Side-chain swaps in an antibody Fv against CspD

The target is the bacterial cold shock-like protein CspD: MATGKVKWFNNAKGFGFIVPDDMKEEQDVFAHYSTITMDGYRTLKAGQEVEFDLTEGPKGLHATNIKLPGQVK

The starting design is an antibody Fv: VH: EVQLVQSGAEVKKPGESLKISCKGSGYDTTYYLIGWVRQMPGKGLEWMGDILIGMDLTYYSEKFKVQVTISADKSISTAYLQWSSLKASDTAMYYCARTNNEIGAALDYWGQGTLVTVSS VL: DIVMTQTPLSLSVTPGQPASISCRSSQSLIDSSGNKNLHWYLQKPGQSPQLLIYEISNRFEGVPDRFSGSGSGTDFTLKISRVEAEDVGVYYCMQTRQLPYTFGQGTKVEIK

Predicted complex (target, then binder):
């Protein structure tokens, strides 16, 4: 389980990038709306803090199981 | 310095294929989308679609989805717009532009344009 | 599709005078996340379009402060406080709220 902040999220296209909190080198992590596990809207906002699983795929780093910390209000 | 350099003008006949290119430099080309915009002679701008080069993710306007193919080669930071069979109505100026999602998906830098002329 | 309607389609301005261009969208361009999905471009004669204003009111780098943008919801305005000869060309608004992205039909600005 990793933590980070949403760099940006394009609502029209349903994807964006997350900046992991523990960065030695800028490595933006791809986030698709289908991997958001929060209740309600499957979308993110720039600057939003998130928890996620870091997964290495064939096209690079992906975030999965994306949720708000604690998932309370 | 951000630059988008497009391939040169093309004069074609109906039924021929064509692939035009847009090469990005001066920024992390895998992070941004490259979009294609058509301008028919004397007309306004039409968004055709774009591609996230790093992920090979393509988004089309439905108007253009069956008419063109958008693709990329990330190893040379290049996006492509491709027709399998040109029509005279494809005569237009074609721009590529960088989609910057940090500023609301605005098209912040534009290529010089590729004039495509399709006539018999 | 979101329809973008510009008025006027043509504008003839005395040098040094203000100009104002209106853009109306068929749907709100403020989404549920608060994003401001409206941008302005200028295409000078014989040139590629260039970004002027992003997210309704922010000037892009290198854009003179005589250009300003405002608006909300479905009604947006681009203003030029004092028109100069280099400002001639066609101005376009563009929405990025939803696919397909769409432009207004353009406003041609000339010096009289």
């Amino acid at each position: 389980m990793a933590t980070g902040k949403v760099k940006w999220f394009n609502n029209a296209k349903g994807f964006g990038f997350i900046v992991p909190d523990d960065m030695k080198e800028e490595q933006d992590v791809f986030a698709h709306y289908s991997t958001i596990t929060m209740d309600g809207y499957r979308t993110l906002k720039a600057g939003q803090e998130v928890e996620f699983d870091l997964t290495e795929g064939p096209k690079g780093l992906h975030a999965t199981n994306i949720k708000l910390p604690g998932q309370v209000k | 310095e951000v630059q988008l350099v497009q391939s040169g003008a093309e004069v074609k006949k109906p039924g021929e294929s064509l692939k035009i290119s847009c090469k990005g430099s001066g920024y992390d080309t895998t992070y941004y989308l490259i979009g294609w915009v058509r301008q028919m002679p004397g007309k306004g701008l039409e968004w055709m679609g774009d591609i996230l080069i790093g992920m090979d993710l393509t988004y089309y306007s439905e108007k253009f989805k069956v008419q063109v193919t958008i693709s990329a080669d990330k190893s040379i930071s290049t996006a492509y717009l491709q027709w399998s069979s040109l029509k005279a109505s494809d005569t237009a100026m074609y721009y590529c532009a960088r989609t910057n999602n940090e500023i609301g998906a605005a098209l912040d830098y534009w290529g010089q344009g590729t004039l495509v002329t399709v006539s018999s | 599709d979101i329809v973008m309607t510009q008025t006027p389609l043509s504008l003839s301005v005395t040098p040094g005078q203000p100009a104002s261009i209106s853009c109306r969208s068929s749907q709100s361009l403020i989404d549920s996340s608060g994003n401001k999905n409206l941008h302005w471009y200028l295409q000078k004669p014989g040139q590629s379009p260039q970004l002027l204003i992003y997210e309704i009111s922010n000037r892009f780098e290198g854009v003179p402060d005589r250009f300003s943008g405002s608006g909300s919801g479905t009604d947006f305005t681009l203003k030029i406080s004092r028109v100069e000869a280099e400002d001639v060309g066609v101005y376009y608004c563009m929405q990025t709220r939803q696919l397909p992205y769409t432009f207004g039909q353009g406003t041609k600005v000339e010096i009289k």

All structures and binding effects here are computed, and none has been measured experimentally. Residues are numbered sequentially along each chain.

The Fv sits on an aromatic face of the target. Heavy-chain Y31 lies against target K7, F17 and D28, while heavy-chain L33, L52, M55, L57 and Y59 together cover target F15, F17 and F30. Heavy-chain N101 and E102 rest on target W8, and heavy-chain D50 forms a salt bridge with target K13. Target N10 hydrogen-bonds with heavy-chain N101 and light-chain Y101, and target N11 with light-chain D31 and S33. Each round modifies the best design so far, called the template.

Round 1. Per the model, heavy-chain N101L with light-chain Y101F probably lowers affinity for the target sharply. Both original side chains hydrogen-bond to target N10, and neither leucine nor phenylalanine can. That loss is a plausible cause, but the variant has no reliable pose, and the two swaps cannot be judged separately.

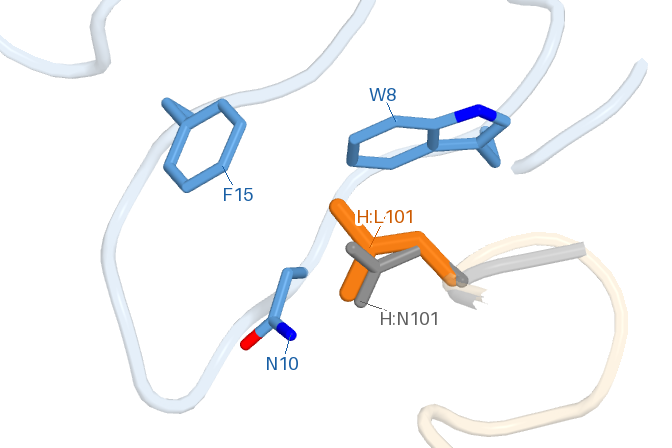
Heavy-chain N101L overlaid on the template's pose, with the old side chain gray, the new one orange, and target W8, N10 and F15 blue. The close-ups each come from a single predicted structure, whose polar contacts are dashed; a bond that most other predictions lack is treated as absent in the text.

Round 2. Consider heavy-chain N101V. Relative to the template, predicted affinity is lowered. Asparagine both leans on target W8 and bonds to N10, whereas valine offers similar bulk without a polar group. The variant's placement is uncertain, but this single swap suggests that the amide matters.

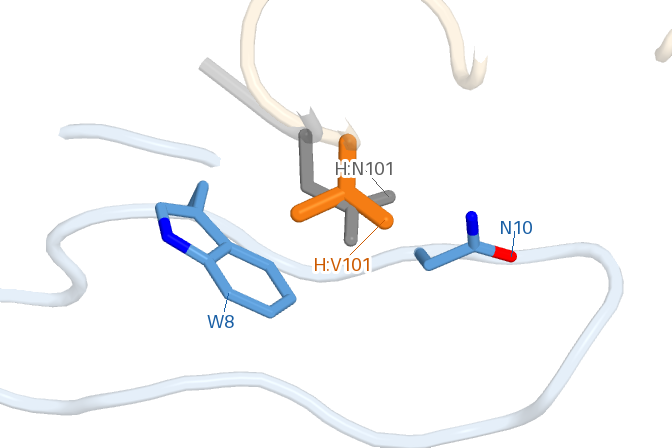
Heavy-chain N101V beside target W8 and N10.

Round 3. Change: heavy-chain Y31L and N101W. Expected effect on the binder's hold: much looser. One swap removes the ring lying against target K7, F17 and D28, and the other replaces a partner of target N10 with a bulky indole. No dependable pose emerges, so lost packing, lost bonding and crowding are all possible explanations.

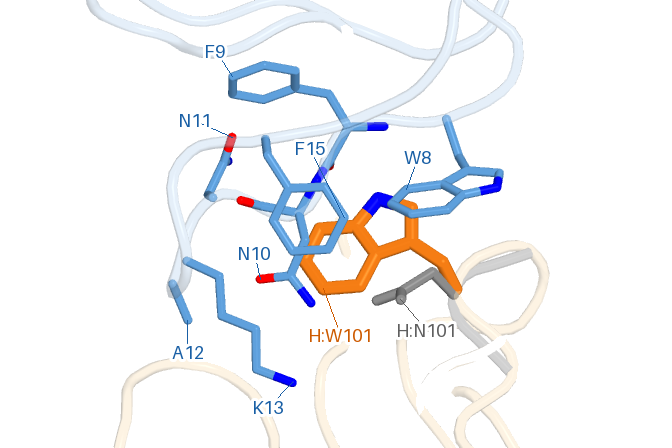
Heavy-chain N101W overlaid on the template's pose, near target W8, N10, K13 and F15.

Round 4. Under heavy-chain Y59R and light-chain Y101R, the interface is predicted to become far weaker. Both tyrosines touch target K13, with the first also meeting F15 and the second bonding to N10. Two new positive charges beside a lysine may be repelled, although the model cannot place this variant with confidence.

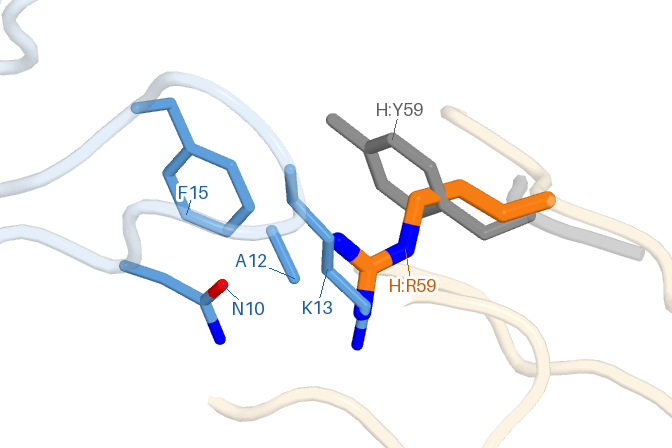
Heavy-chain Y59R overlaid on the template's pose, with target N10, A12, K13 and F15.

Round 5. The light-chain Y101R variant is a weaker predicted binder than the template. This swap is thus costly alone, and the larger drop in round 4 suggests that heavy-chain Y59R adds its own penalty. The pose is again unresolved, but arginine presumably substitutes poorly for a neutral ring that lies against target K13 and bonds to N10.

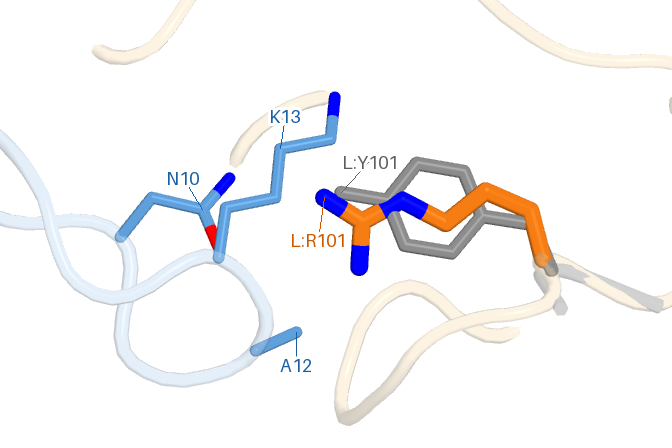
Light-chain Y101R overlaid on the template's pose, with target N10, A12 and K13.

Round 6. Per the model, heavy-chain Y59E with light-chain L99K probably lowers affinity. The original residues both lie against target K13, and the tyrosine also covers F15. The Fv now docks differently, and neither new side chain keeps a consistent contact. These positions may need uncharged packing surface, though either swap could be responsible.

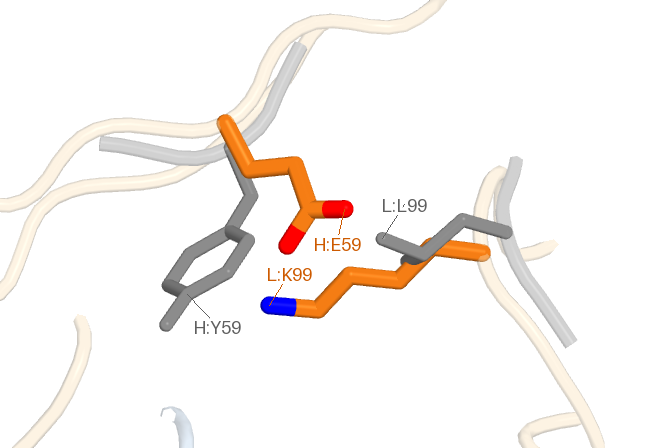
Heavy-chain Y59E and light-chain L99K, with the old binder overlaid on the variant's pose.

Round 7. Consider heavy-chain Y31W. Relative to the template, computed affinity is raised. Tryptophan keeps the tyrosine's contacts with target F17 and D28 but gives up K7. Its broader ring may fit this surface better, though the contacts alone do not explain the gain. This variant becomes the template.

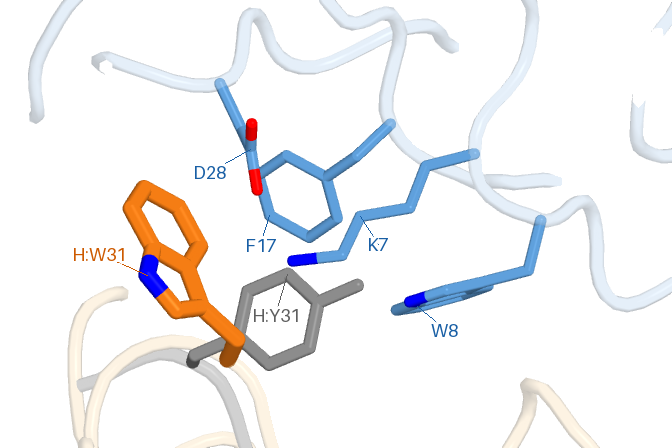
Heavy-chain Y31W among target K7, W8, F17 and D28.

Round 8. Change: heavy-chain W31L. Predicted effect on the binder's hold: much looser. The indole lies against target F17 and D28, whereas the leucine variant finds no convincing pose. Hydrophobicity alone seems insufficient here, perhaps because leucine is short and has no polar group to offer the aspartate. The template keeps tryptophan.

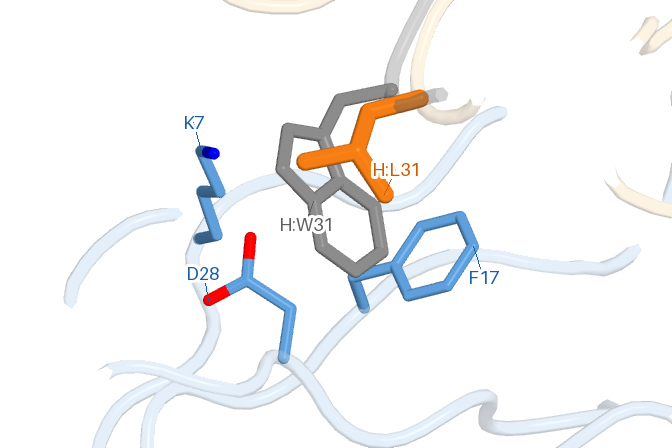
Heavy-chain W31L overlaid on the template's pose, with target K7, F17 and D28.

Round 9. The heavy-chain M55Y variant is about equal to the template in modelled binding. Both side chains cover target F17 and F30, and tyrosine also leans on K59. A backbone hydrogen bond to target K59 persists through the swap. Either large side chain appears adequate, and methionine stays.

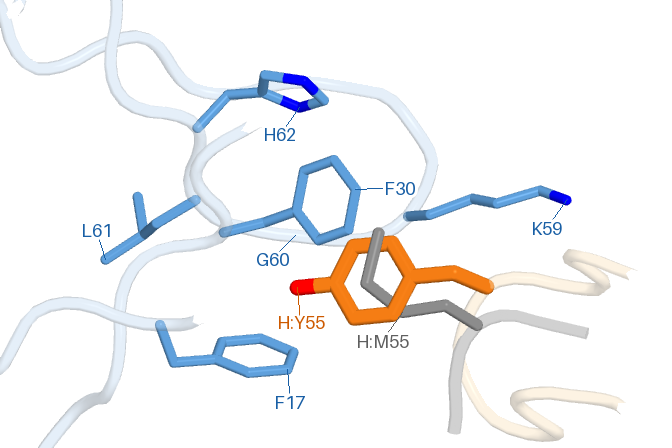
Heavy-chain M55Y with target F17, F30 and K59 through H62.

Round 10. Per the model, heavy-chain L52R and E102F together probably lower affinity greatly. The leucine sits on target F15 and F17, and the glutamate on W8. Burying a charge against the phenylalanines could be costly, but there is no trustworthy pose to confirm this, and neither swap is tested alone.

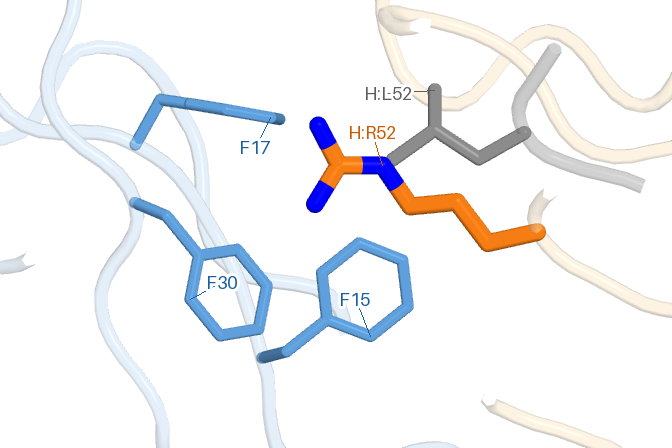
Heavy-chain L52R with target F15, F17 and F30.

Round 11. Consider heavy-chain L33E with G54R. Relative to the template, predicted affinity is raised. Position 33 trades contact with target F15 for a salt bridge to K13, which suits an acidic partner. At position 54, glycine makes no lasting contact, whereas arginine lies on target F17 and hydrogen-bonds to the backbone of D28 and L61. Either swap or both could supply the gain, and both enter the template.

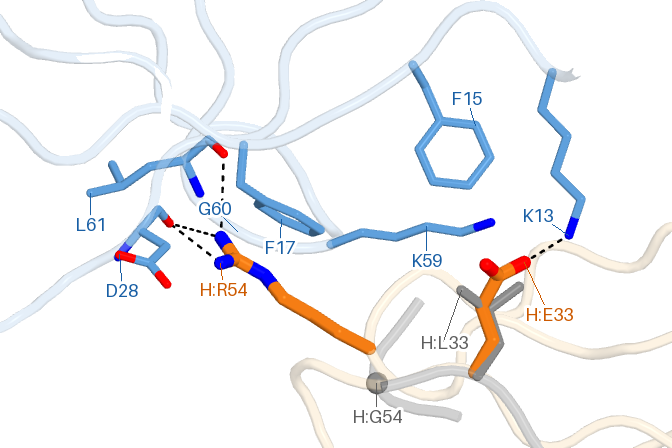
Heavy-chain L33E and G54R with target K13, F15, F17, D28 and L61.

Round 12. Change: heavy-chain D56I. Expected effect on the binder's hold: neither appreciably tighter nor looser. Aspartate and isoleucine each only graze target K59, which probably explains why such different chemistry matters so little. The template retains aspartate.

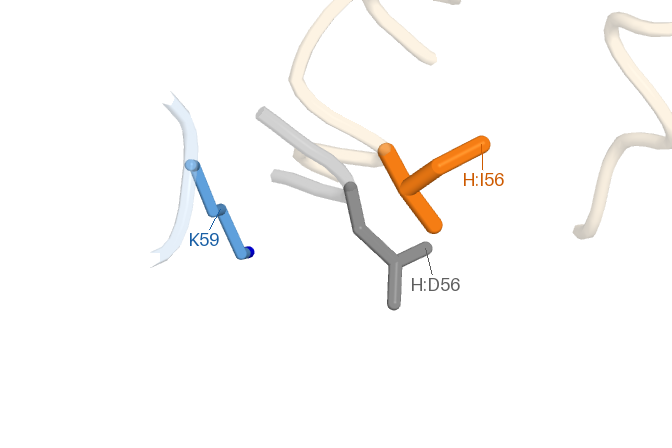
Heavy-chain D56I near target K59.

Round 13. Under heavy-chain W31Y, the interface is predicted to become stronger. Tyrosine preserves the packing against target F17 and D28 and adds a hydrogen bond to the D28 backbone, while heavy-chain R54 gains one to target Q27. This reverses the preference of round 7, suggesting that the better ring depends on what occupies heavy-chain positions 33 and 54. Tyrosine is carried forward.

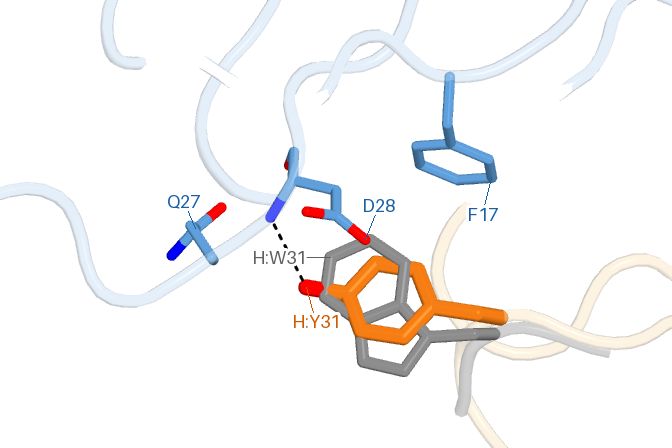
Heavy-chain W31Y with target F17, Q27 and D28.

Round 14. The heavy-chain R54I variant is predicted to bind about as well as the template. Isoleucine still touches target F17 but lacks arginine's hydrogen bonds to Q27 and to the backbone of D28, K59 and L61. Elsewhere, heavy-chain E102 picks up contact with target K7. Those bonds may therefore bring little net benefit, or packing may compensate for their loss. Arginine stays.

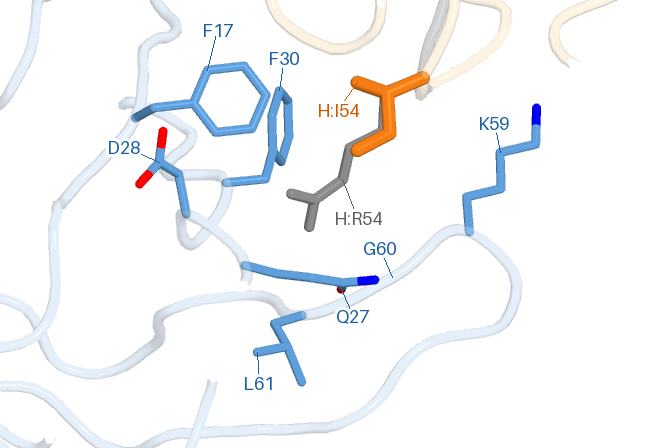
Heavy-chain R54I with target F17, Q27, D28, K59 and L61.

Round 15. Per the model, heavy-chain Y31K with light-chain S32F probably leaves affinity about the same. Lysine gives up target F17 and the backbone bond to D28, forming a salt bridge with D28 instead, but it also approaches the like charge of target K7. Heavy-chain R54 loses its bond to target Q27. On the light chain, serine only brushes target Y41, whereas phenylalanine rests against N11, Y41 and T43. Gains and losses may cancel, and neither swap is kept.

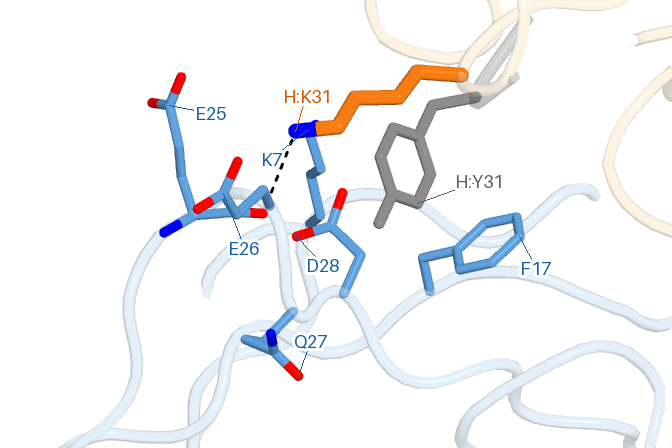
Heavy-chain Y31K with target K7, F17, Q27 and D28.

The best design overall is the template from round 13: VH: EVQLVQSGAEVKKPGESLKISCKGSGYDTTYYEIGWVRQMPGKGLEWMGDILIRMDLTYYSEKFKVQVTISADKSISTAYLQWSSLKASDTAMYYCARTNNEIGAALDYWGQGTLVTVSS VL: DIVMTQTPLSLSVTPGQPASISCRSSQSLIDSSGNKNLHWYLQKPGQSPQLLIYEISNRFEGVPDRFSGSGSGTDFTLKISRVEAEDVGVYYCMQTRQLPYTFGQGTKVEIK

It differs from the start only by heavy-chain L33E and G54R, since position 31 returns to tyrosine. Its predicted binding is far better than that of the start, with moderate confidence in the modelled interface.

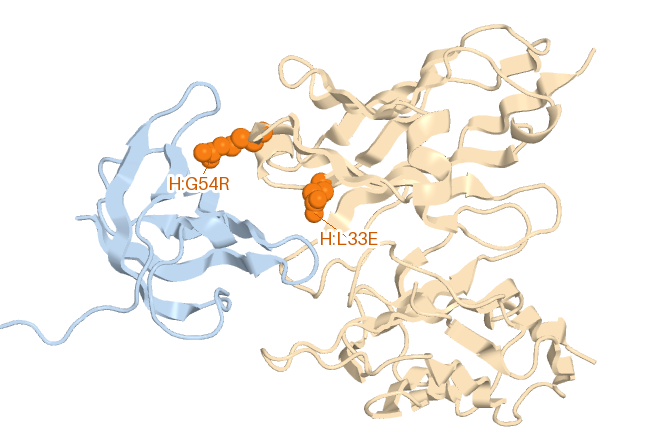
The final complex, with the target pale blue, the binder pale orange, and heavy-chain E33 and R54 as orange spheres.

Against this target, the predictions favor a largely hydrophobic cover for F15, F17 and F30, supplied by heavy-chain L52, M55, L57 and Y59. Heavy-chain position 55 accepts methionine or tyrosine, and position 54 does equally well with arginine or isoleucine, both of which reach target F17. Heavy-chain position 31 does well with an aromatic ring bearing a polar group, preferably tyrosine once E33 and R54 are present. Lysine there is tolerated alongside light-chain S32F but is untested alone.

Around the target loop from N10 to K13, the predictions favor matched polar partners. Acidic heavy-chain E33 and D50 pair with target K13, while light-chain L99 lies against it. Heavy-chain N101 and light-chain Y101 bond to target N10, and light-chain D31 and S33 to target N11. Nearby, heavy-chain N101 and E102 cover target W8.

The models argue against replacing the partners of target N10 and against leucine at heavy-chain position 31. They also disfavor new charges at heavy-chain positions 52 and 59 and light-chain position 99, though that caution rests on paired swaps.